The target was a bacterial metallophosphoesterase, or possibly one domain of it. Its binding site comprised the exposed face of a helix, the loop leading into that helix, and a second loop bearing aromatic side chains.

Target sequence: MSIWFTSDTHFGHANIIQYCDRPFTTLSEMDEGLIANWNQVIQPNDILYHLGDFTLGGQEQATNYFARLNGKISIVPGGHDKKWASKGEYLSKSGHPIVILPPLATIKLNISGVEQPQLIVLCHYAMRVWDRSHYGSWHLYGHSHCGLPSYPNSRDVGIDCWNYFPVSLEQISDEIGKAEK

The starting design was a 74-residue minibinder that met this surface chiefly through its β-strands.

Starting sequence: MSAPREYEETLRRALPKAARGRRIRFREREYGDRKVYIVYYEDEDGEEVILFFFVYKDDEELEELLERFLRALQ

Folding the sequences together gives this model.
Amino acid sequence: MSIWFTSDTHFGHANIIQYCDRPFTTLSEMDEGLIANWNQVIQPNDILYHLGDFTLGGQEQATNYFARLNGKISIVPGGHDKKWASKGEYLSKSGHPIVILPPLATIKLNISGVEQPQLIVLCHYAMRVWDRSHYGSWHLYGHSHCGLPSYPNSRDVGIDCWNYFPVSLEQISDEIGKAEK
Amino acid sequence: MSAPREYEETLRRALPKAARGRRIRFREREYGDRKVYIVYYEDEDGEEVILFFFVYKDDEELEELLERFLRALQ
């Protein structure tokens, strides 16, 4: 069981291809590729946090997309998730219920080789200051499509930043650890 | 040099379950100043089923992506 993060998949959103210069020629190519990359690394019982802008579609679209995606998926809603996020119940491909988190959520995770649990503040948007930001808590975010500069203990987990794959907790820990010295 | 071919044999060993016993294939596609490396198989109808892809600018970047990916599978 591994822990993963992603954001801003924008399933079903053809215009995002041009807006973010995604290397796809059609909407179908984008959706199929993103689903393939997700399922290639996410095992059925892995935990994944998606930090919003999952799909611009409604309940039917969200149902269909989740049914094709592995993992125990939690969503921190973005601005484009309003048509579906509060409207129903969804299941992942692995049969796990989708969990809708608050727009601002704090989680606590164990990092391999580290005794103390890591506090992580999740929000669709990048925050300048977050709970315990000066005491070593992390902030993970999306929305920015890899457009923001580096900032200590903070990282864009959007699909545009990670070669269209989810990013693992270990990768994030390594990235943040490099910046600490 | 032939960095993608060097990794192809390793990928074929690592991914056979995902390909449902079908031959794993590789192709590249250009997109502006970037390239897309696609790993896929063909289903019984001859349609491509994508296993995953990478976006890269040059062979050095593709090698780094493949090395990282293969280490993550272990």

All structures, and all judgments of whether a replacement raised, lowered or preserved binding, were computed rather than measured. Each trial altered the working design, meaning the best binder found up to that point.

The first trial made the replacement F69Y in the binder's second helix, where the phenylalanine rested against target Q40. Introducing it decreased the predicted affinity for the target, and it was not kept. The tyrosine still lay against Q40 and also formed a hydrogen bond to it, so the contacts did not explain the decline. Possibly the new bond failed to repay the cost of taking the hydroxyl out of water.

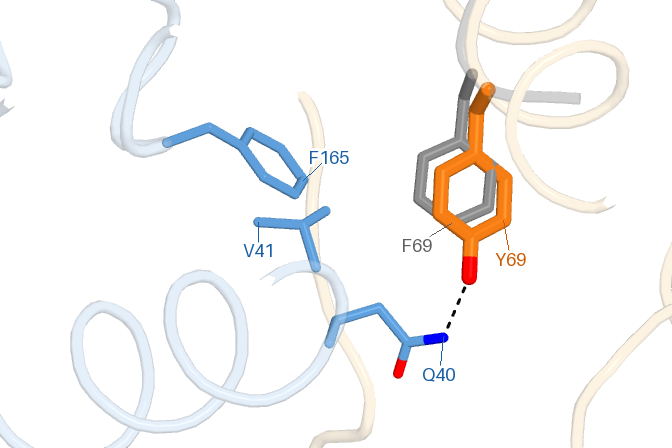
F69Y beside target Q40, V41 and F165, with the old side chain in gray, the new one in orange and target residues in blue. The close-ups each come from a single predicted structure, whose polar contacts are dashed; the text follows the consensus of the predictions, so the two can differ.

The second trial combined L15A/F53Y. Binder L15, in the first helix, only grazed target Q40, whereas F53, on the third strand, lay against target F24, G33, N37 and Y164 and made a backbone hydrogen bond to N37. With these replacements, the complex was expected to be about as stable as before, and the starting design was retained. A15 had no lasting contact. Y53 kept the backbone bond and added hydrogen bonds to target E29 and the backbone of P23, but its ring left N37 and Y164. Polar gains may have offset losses in packing.

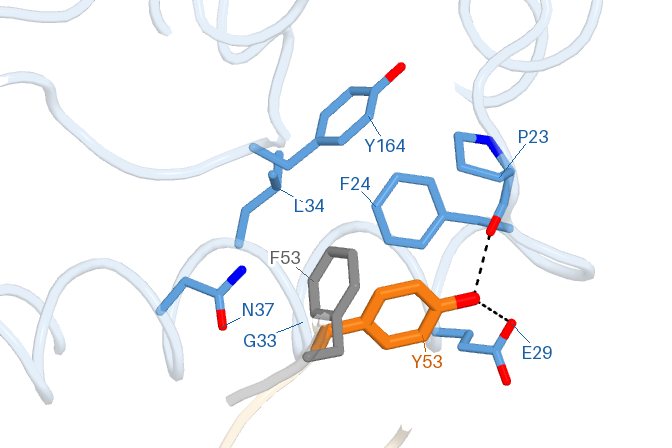
F53Y among target P23, F24, E29, G33, N37 and Y164.

Next came Y31L/F54Y. Binder Y31, on the first strand, covered target R22 and P23 and hydrogen-bonded to the R22 backbone, while F54, on the third, met target F165. Given this pair, the binder was predicted to bind far worse, and the pair was dropped. The variant could not be placed reliably on the target. Leucine cannot supply the tyrosine's hydrogen bond, and an added hydroxyl may have been unwelcome beside F165, but the effects could not be separated.

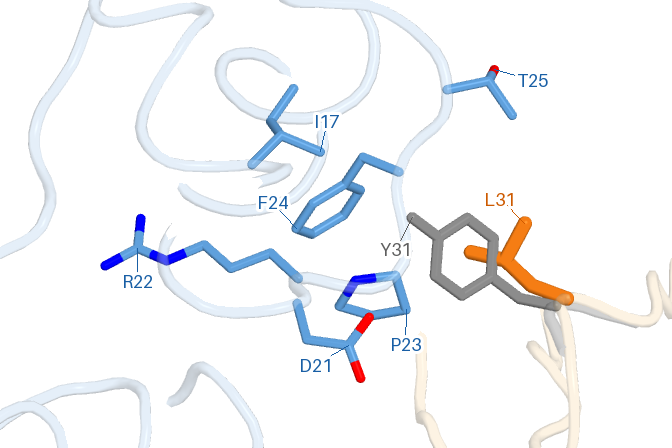
Y31L beside target D21, R22, P23 and F24.

The fourth trial, F54H/V55S, altered neighbors on the third strand. Binder F54 touched target F165, and V55 contacted target P23 and Y164 while making a backbone hydrogen bond to N163. In this variant, the modelled interaction was greatly weakened, so the working design stood. No dependable arrangement of the complex emerged. Both replacements put polar groups against largely nonpolar surfaces, and serine also favors a strand less than valine does; either effect may have contributed.

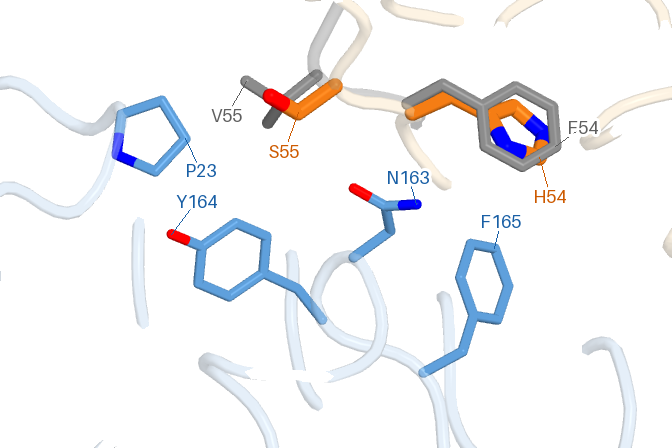
F54H/V55S with target P23, N163, Y164 and F165.

The fifth trial made F53L alone, replacing the ring that touched target F24, G33, N37 and Y164. In a word, predicted binding was better, and this variant became the working design. Leucine kept the contacts with F24 and G33 and the backbone bond to N37, but gave up the ring's other packing. Elsewhere, binder R27 gained a salt bridge to target E29, binder R29 reached target T25, and binder A14 formed a backbone hydrogen bond with target Q40, although binder F52 parted from target F165. Because glycine has no side chain, G33 offered a shallow patch on the helix. Leucine may have covered it with less bulk, letting the surrounding residues settle more favorably.

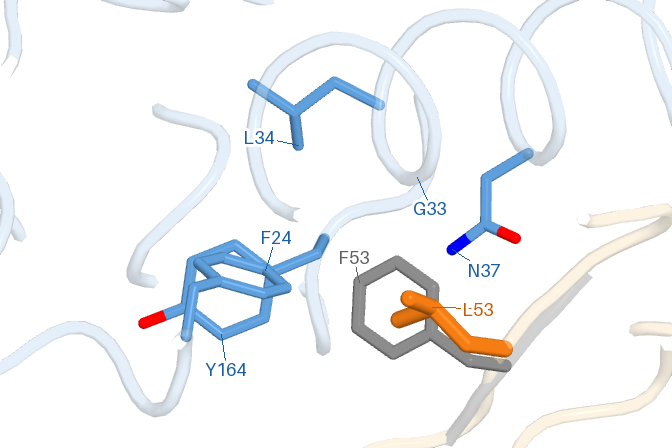
F53L among target F24, G33, L34, N37 and Y164.

On this new background, the sixth trial tested R34S/L53A. Binder R34, on the second strand, held target D21 through a salt bridge and a hydrogen bond to its backbone, and also touched P23. Binder L53 lay against target F24 and G33. The computed verdict was that binding had worsened sharply, and neither replacement was adopted. The binder's position became uncertain. Shortening both side chains probably removed a charge pair and nonpolar cover together, though the share of each was unknown.

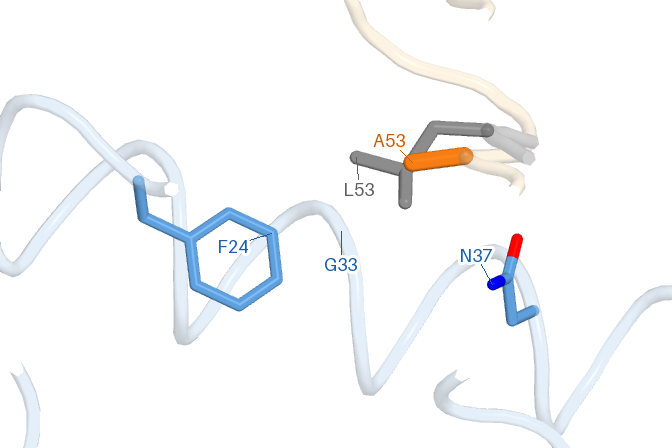
L53A, overlaid on the working design's pose, with target F24, G33 and N37.

The seventh trial paired R29Y/E61K. Binder R29, on the first strand, formed a salt bridge with target E29, leaned on T25 and hydrogen-bonded to the P23 backbone. Binder E61, in the second helix, hydrogen-bonded to target N163. Introducing the pair greatly decreased the predicted affinity, and it was set aside. Y29 kept the arginine's partners but offered E29 a neutral hydrogen bond in place of the salt bridge. K61 scarcely reached N163, and the bond from binder A14 to target Q40 disappeared. The lost charge pairing, the lost bond to N163, or both could have been responsible.

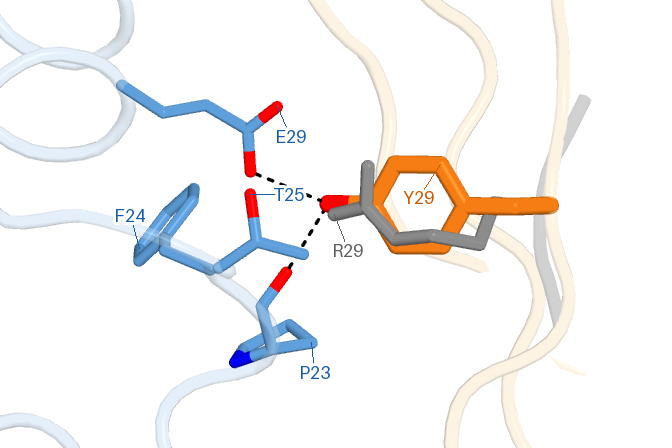
R29Y beside target P23, F24, T25 and E29.

In the eighth trial, R29H/L53V changed both the arginine that spanned target P23, T25 and E29 and the leucine over target F24 and G33. Once the binder acquired these, the complex was expected to be much less stable, and the working design was unchanged. H29 retained only T25, while V53 kept G33 and the backbone bond to N37 but lost F24. Both side chains appeared too short to do their predecessors' work, and scattered new contacts elsewhere evidently did not compensate.

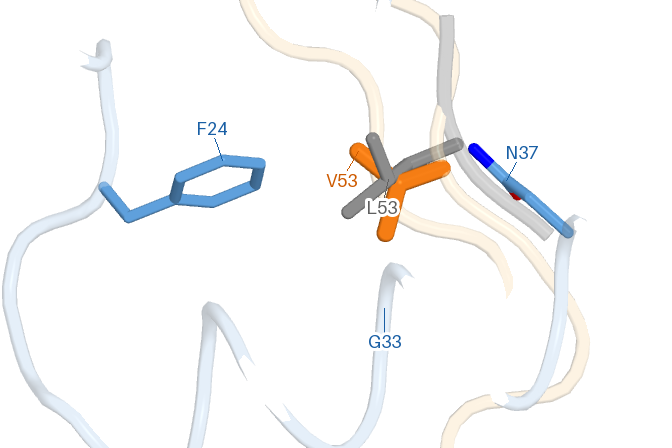
L53V with target F24, G33 and N37.

The ninth trial made L53P/F54T, where the binder's third strand met target F24, G33 and F165 and bonded through its backbone to N37. Given these replacements, the binder was predicted to bind far worse, and they were discarded. No trustworthy bound structure resulted. Proline lacks an amide hydrogen and distorts strands, so it may have disrupted the bond to N37, while threonine offered F165 much less surface than a ring.

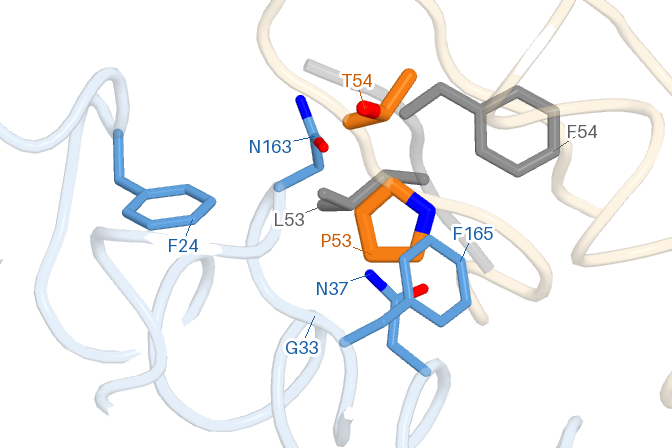
L53P/F54T, overlaid on the working design's pose, with target F24, G33, N37 and F165.

The tenth trial joined L53E/F69Y. Binder L53 covered target F24 and G33, and in the working design F69 contacted target Q40, V41 and F165. In this variant, the computed interaction was severely weakened, and it was not carried forward. Its contacts could not be assigned with confidence. F69Y had already been unfavorable in the starting design, and burying a carboxylate against a nonpolar patch plausibly added a further penalty.

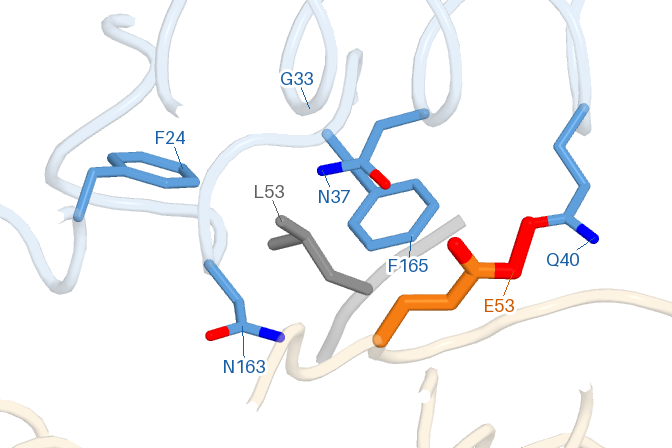
L53E with target F24, G33, N37 and Q40.

The eleventh trial tested R29Q/I50V. Binder R29 engaged target P23, T25 and E29, and I50, on the third strand, lay across target G33 and A36. Summed up briefly, predicted binding was far worse, and both original residues stayed. Q29 only brushed T25 and E29, V50 kept A36 alone, and binder R27 also lost its salt bridge to E29. As with tyrosine and histidine, the result suggested that position 29 needed a long, positively charged side chain, although none of these replacements was tested by itself.

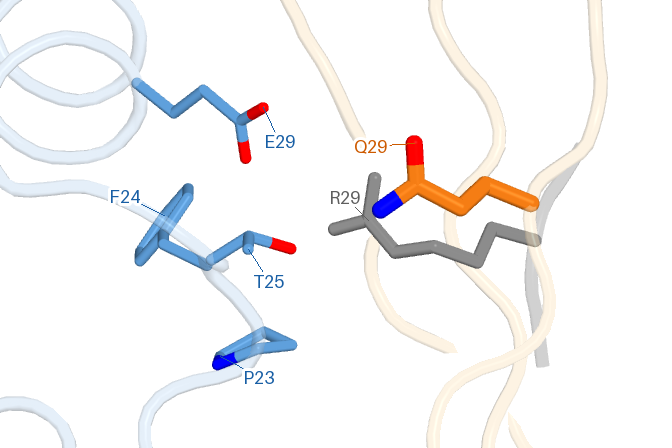
R29Q beside target P23, F24, T25 and E29.

The twelfth trial made L51I at a third-strand position in only glancing contact with target A36 and Q40. The verdict was that modelled binding had worsened, so leucine remained. Isoleucine touched the same residues just as lightly, while binder A14 lost its bond to Q40 and binder F52 gained contact with target N37. These shifts gave no clear explanation for the result.

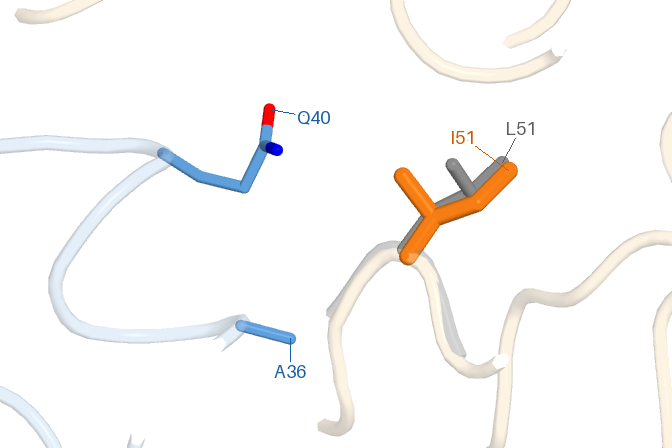
L51I near target A36 and Q40.

The thirteenth trial, L53I, exchanged the leucine over target F24 and G33 for its isomer. Introducing it decreased the computed affinity, and it was not retained. Isoleucine preserved both contacts and the backbone bond to N37. Among mixed changes nearby, binder R27 lost its salt bridge to target E29 and binder I50 left target G33. Since size and hydrophobicity were essentially unchanged, shape was the likely cause: branching next to the backbone, as valine also does, may have altered how the strand sat on the helix.

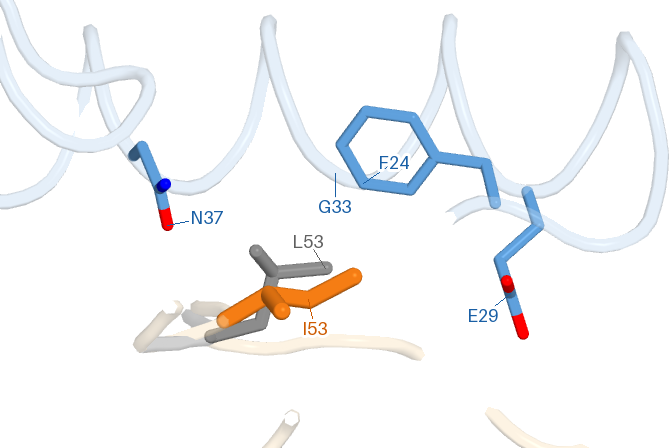
L53I among target F24, E29, G33 and N37.

The fourteenth trial placed L51P at the leucine that skimmed target A36 and Q40. With this replacement, the complex was expected to be far less stable, and the working design stood. No well-defined binding geometry was found. Because the old side chain had touched the target so little, the damage probably arose within the binder, through distortion of the strand that presented I50, F52 and L53.

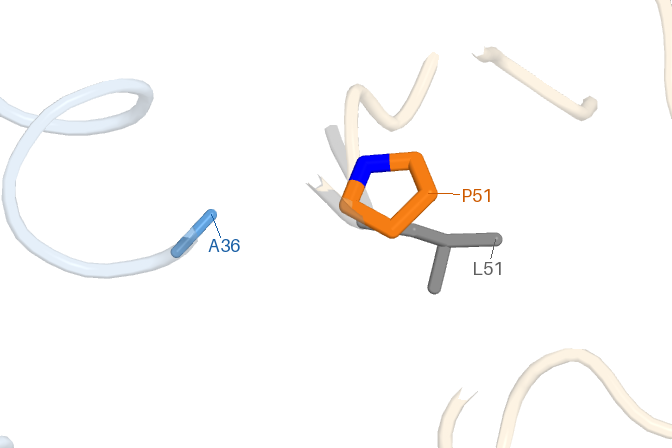
L51P near target A36.

The fifteenth trial made L65R in the second helix, where leucine rested against target N163 and F165. Given the arginine, the binder was predicted to bind much worse, and the replacement was rejected. R65 touched N163 but not F165. Binder F54 also lost F165, and binder E61 and A14 lost their hydrogen bonds to the target. A long, charged side chain seemed to have unsettled the nonpolar cluster around the F165 ring.

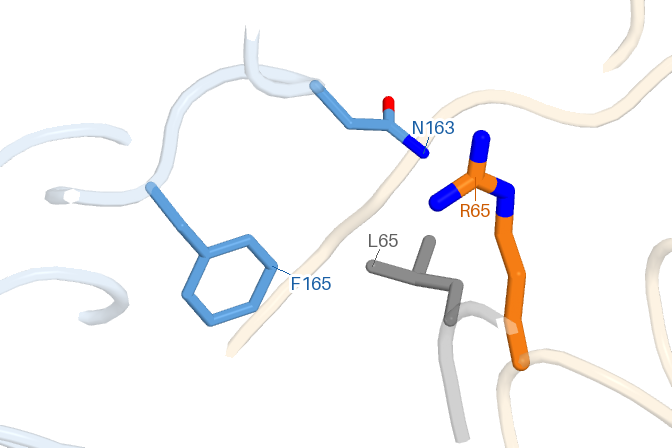
L65R beside target N163 and F165.

The sixteenth trial combined Y31H/F52V. In the working design, binder Y31 hydrogen-bonded to target D21 and lay against P23, while F52, on the third strand, touched target Q40. In a word, predicted binding was better, and the pair entered the working design. H31 preserved the tyrosine's contacts with a smaller ring, and V52 reached F165 as well as Q40. A backbone hydrogen bond to Q40 now came from binder L51 instead of A14. Valine's compactness and preference for strands may have seated the third strand more closely, but neither replacement could be credited alone.

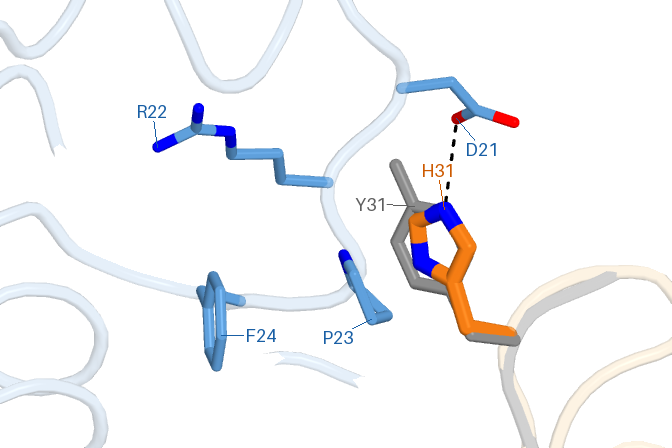
Y31H beside target D21, R22, P23 and F24.

The best design overall thus carried Y31H/F52V/F53L. It was predicted to bind better than the starting design, and its interface was modelled with confidence.

Final sequence: MSAPREYEETLRRALPKAARGRRIRFREREHGDRKVYIVYYEDEDGEEVILVLFVYKDDEELEELLERFLRALQ

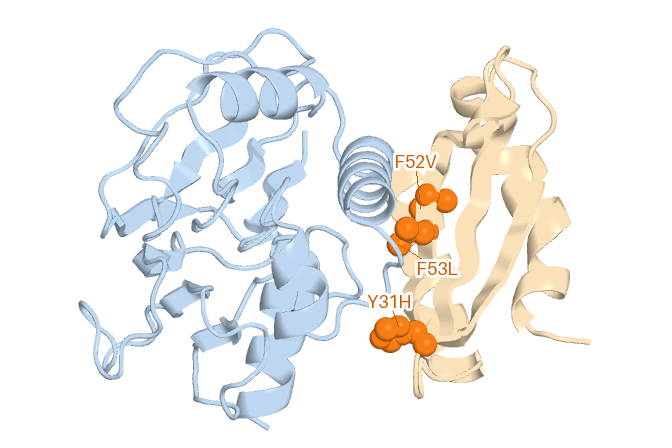
The whole final complex, with the target in pale blue, the binder in pale orange and the side chains that differ from the start as orange spheres.

For this target, the predictions favored a regular strand at binder positions 50 to 55, with backbone hydrogen bonds to target Q40, N37 and N163 and nonpolar side chains of suitable shape. Leucine at 53 suited target F24 and G33 better than phenylalanine or isoleucine, and leucine was also preferred at 51. Binder I50 covered the target helix, V55 met target P23 and Y164, and V52, F54 and F69 gathered around target F165, with binder L65 nearby. Polar groups bordered this center: binder R27 and R29 paired with target E29, binder R34 and a hydrogen-bonding ring at 31 engaged target D21, and binder E61 bonded to target N163.

Single replacements argued against proline at 51, β-branching at 51 or 53, arginine at 65 and an added hydroxyl at 69. Paired replacements argued, less directly, against removing the arginines at 29 and 34, making 54 and 55 polar, or placing a small residue, a negative charge or proline at 53.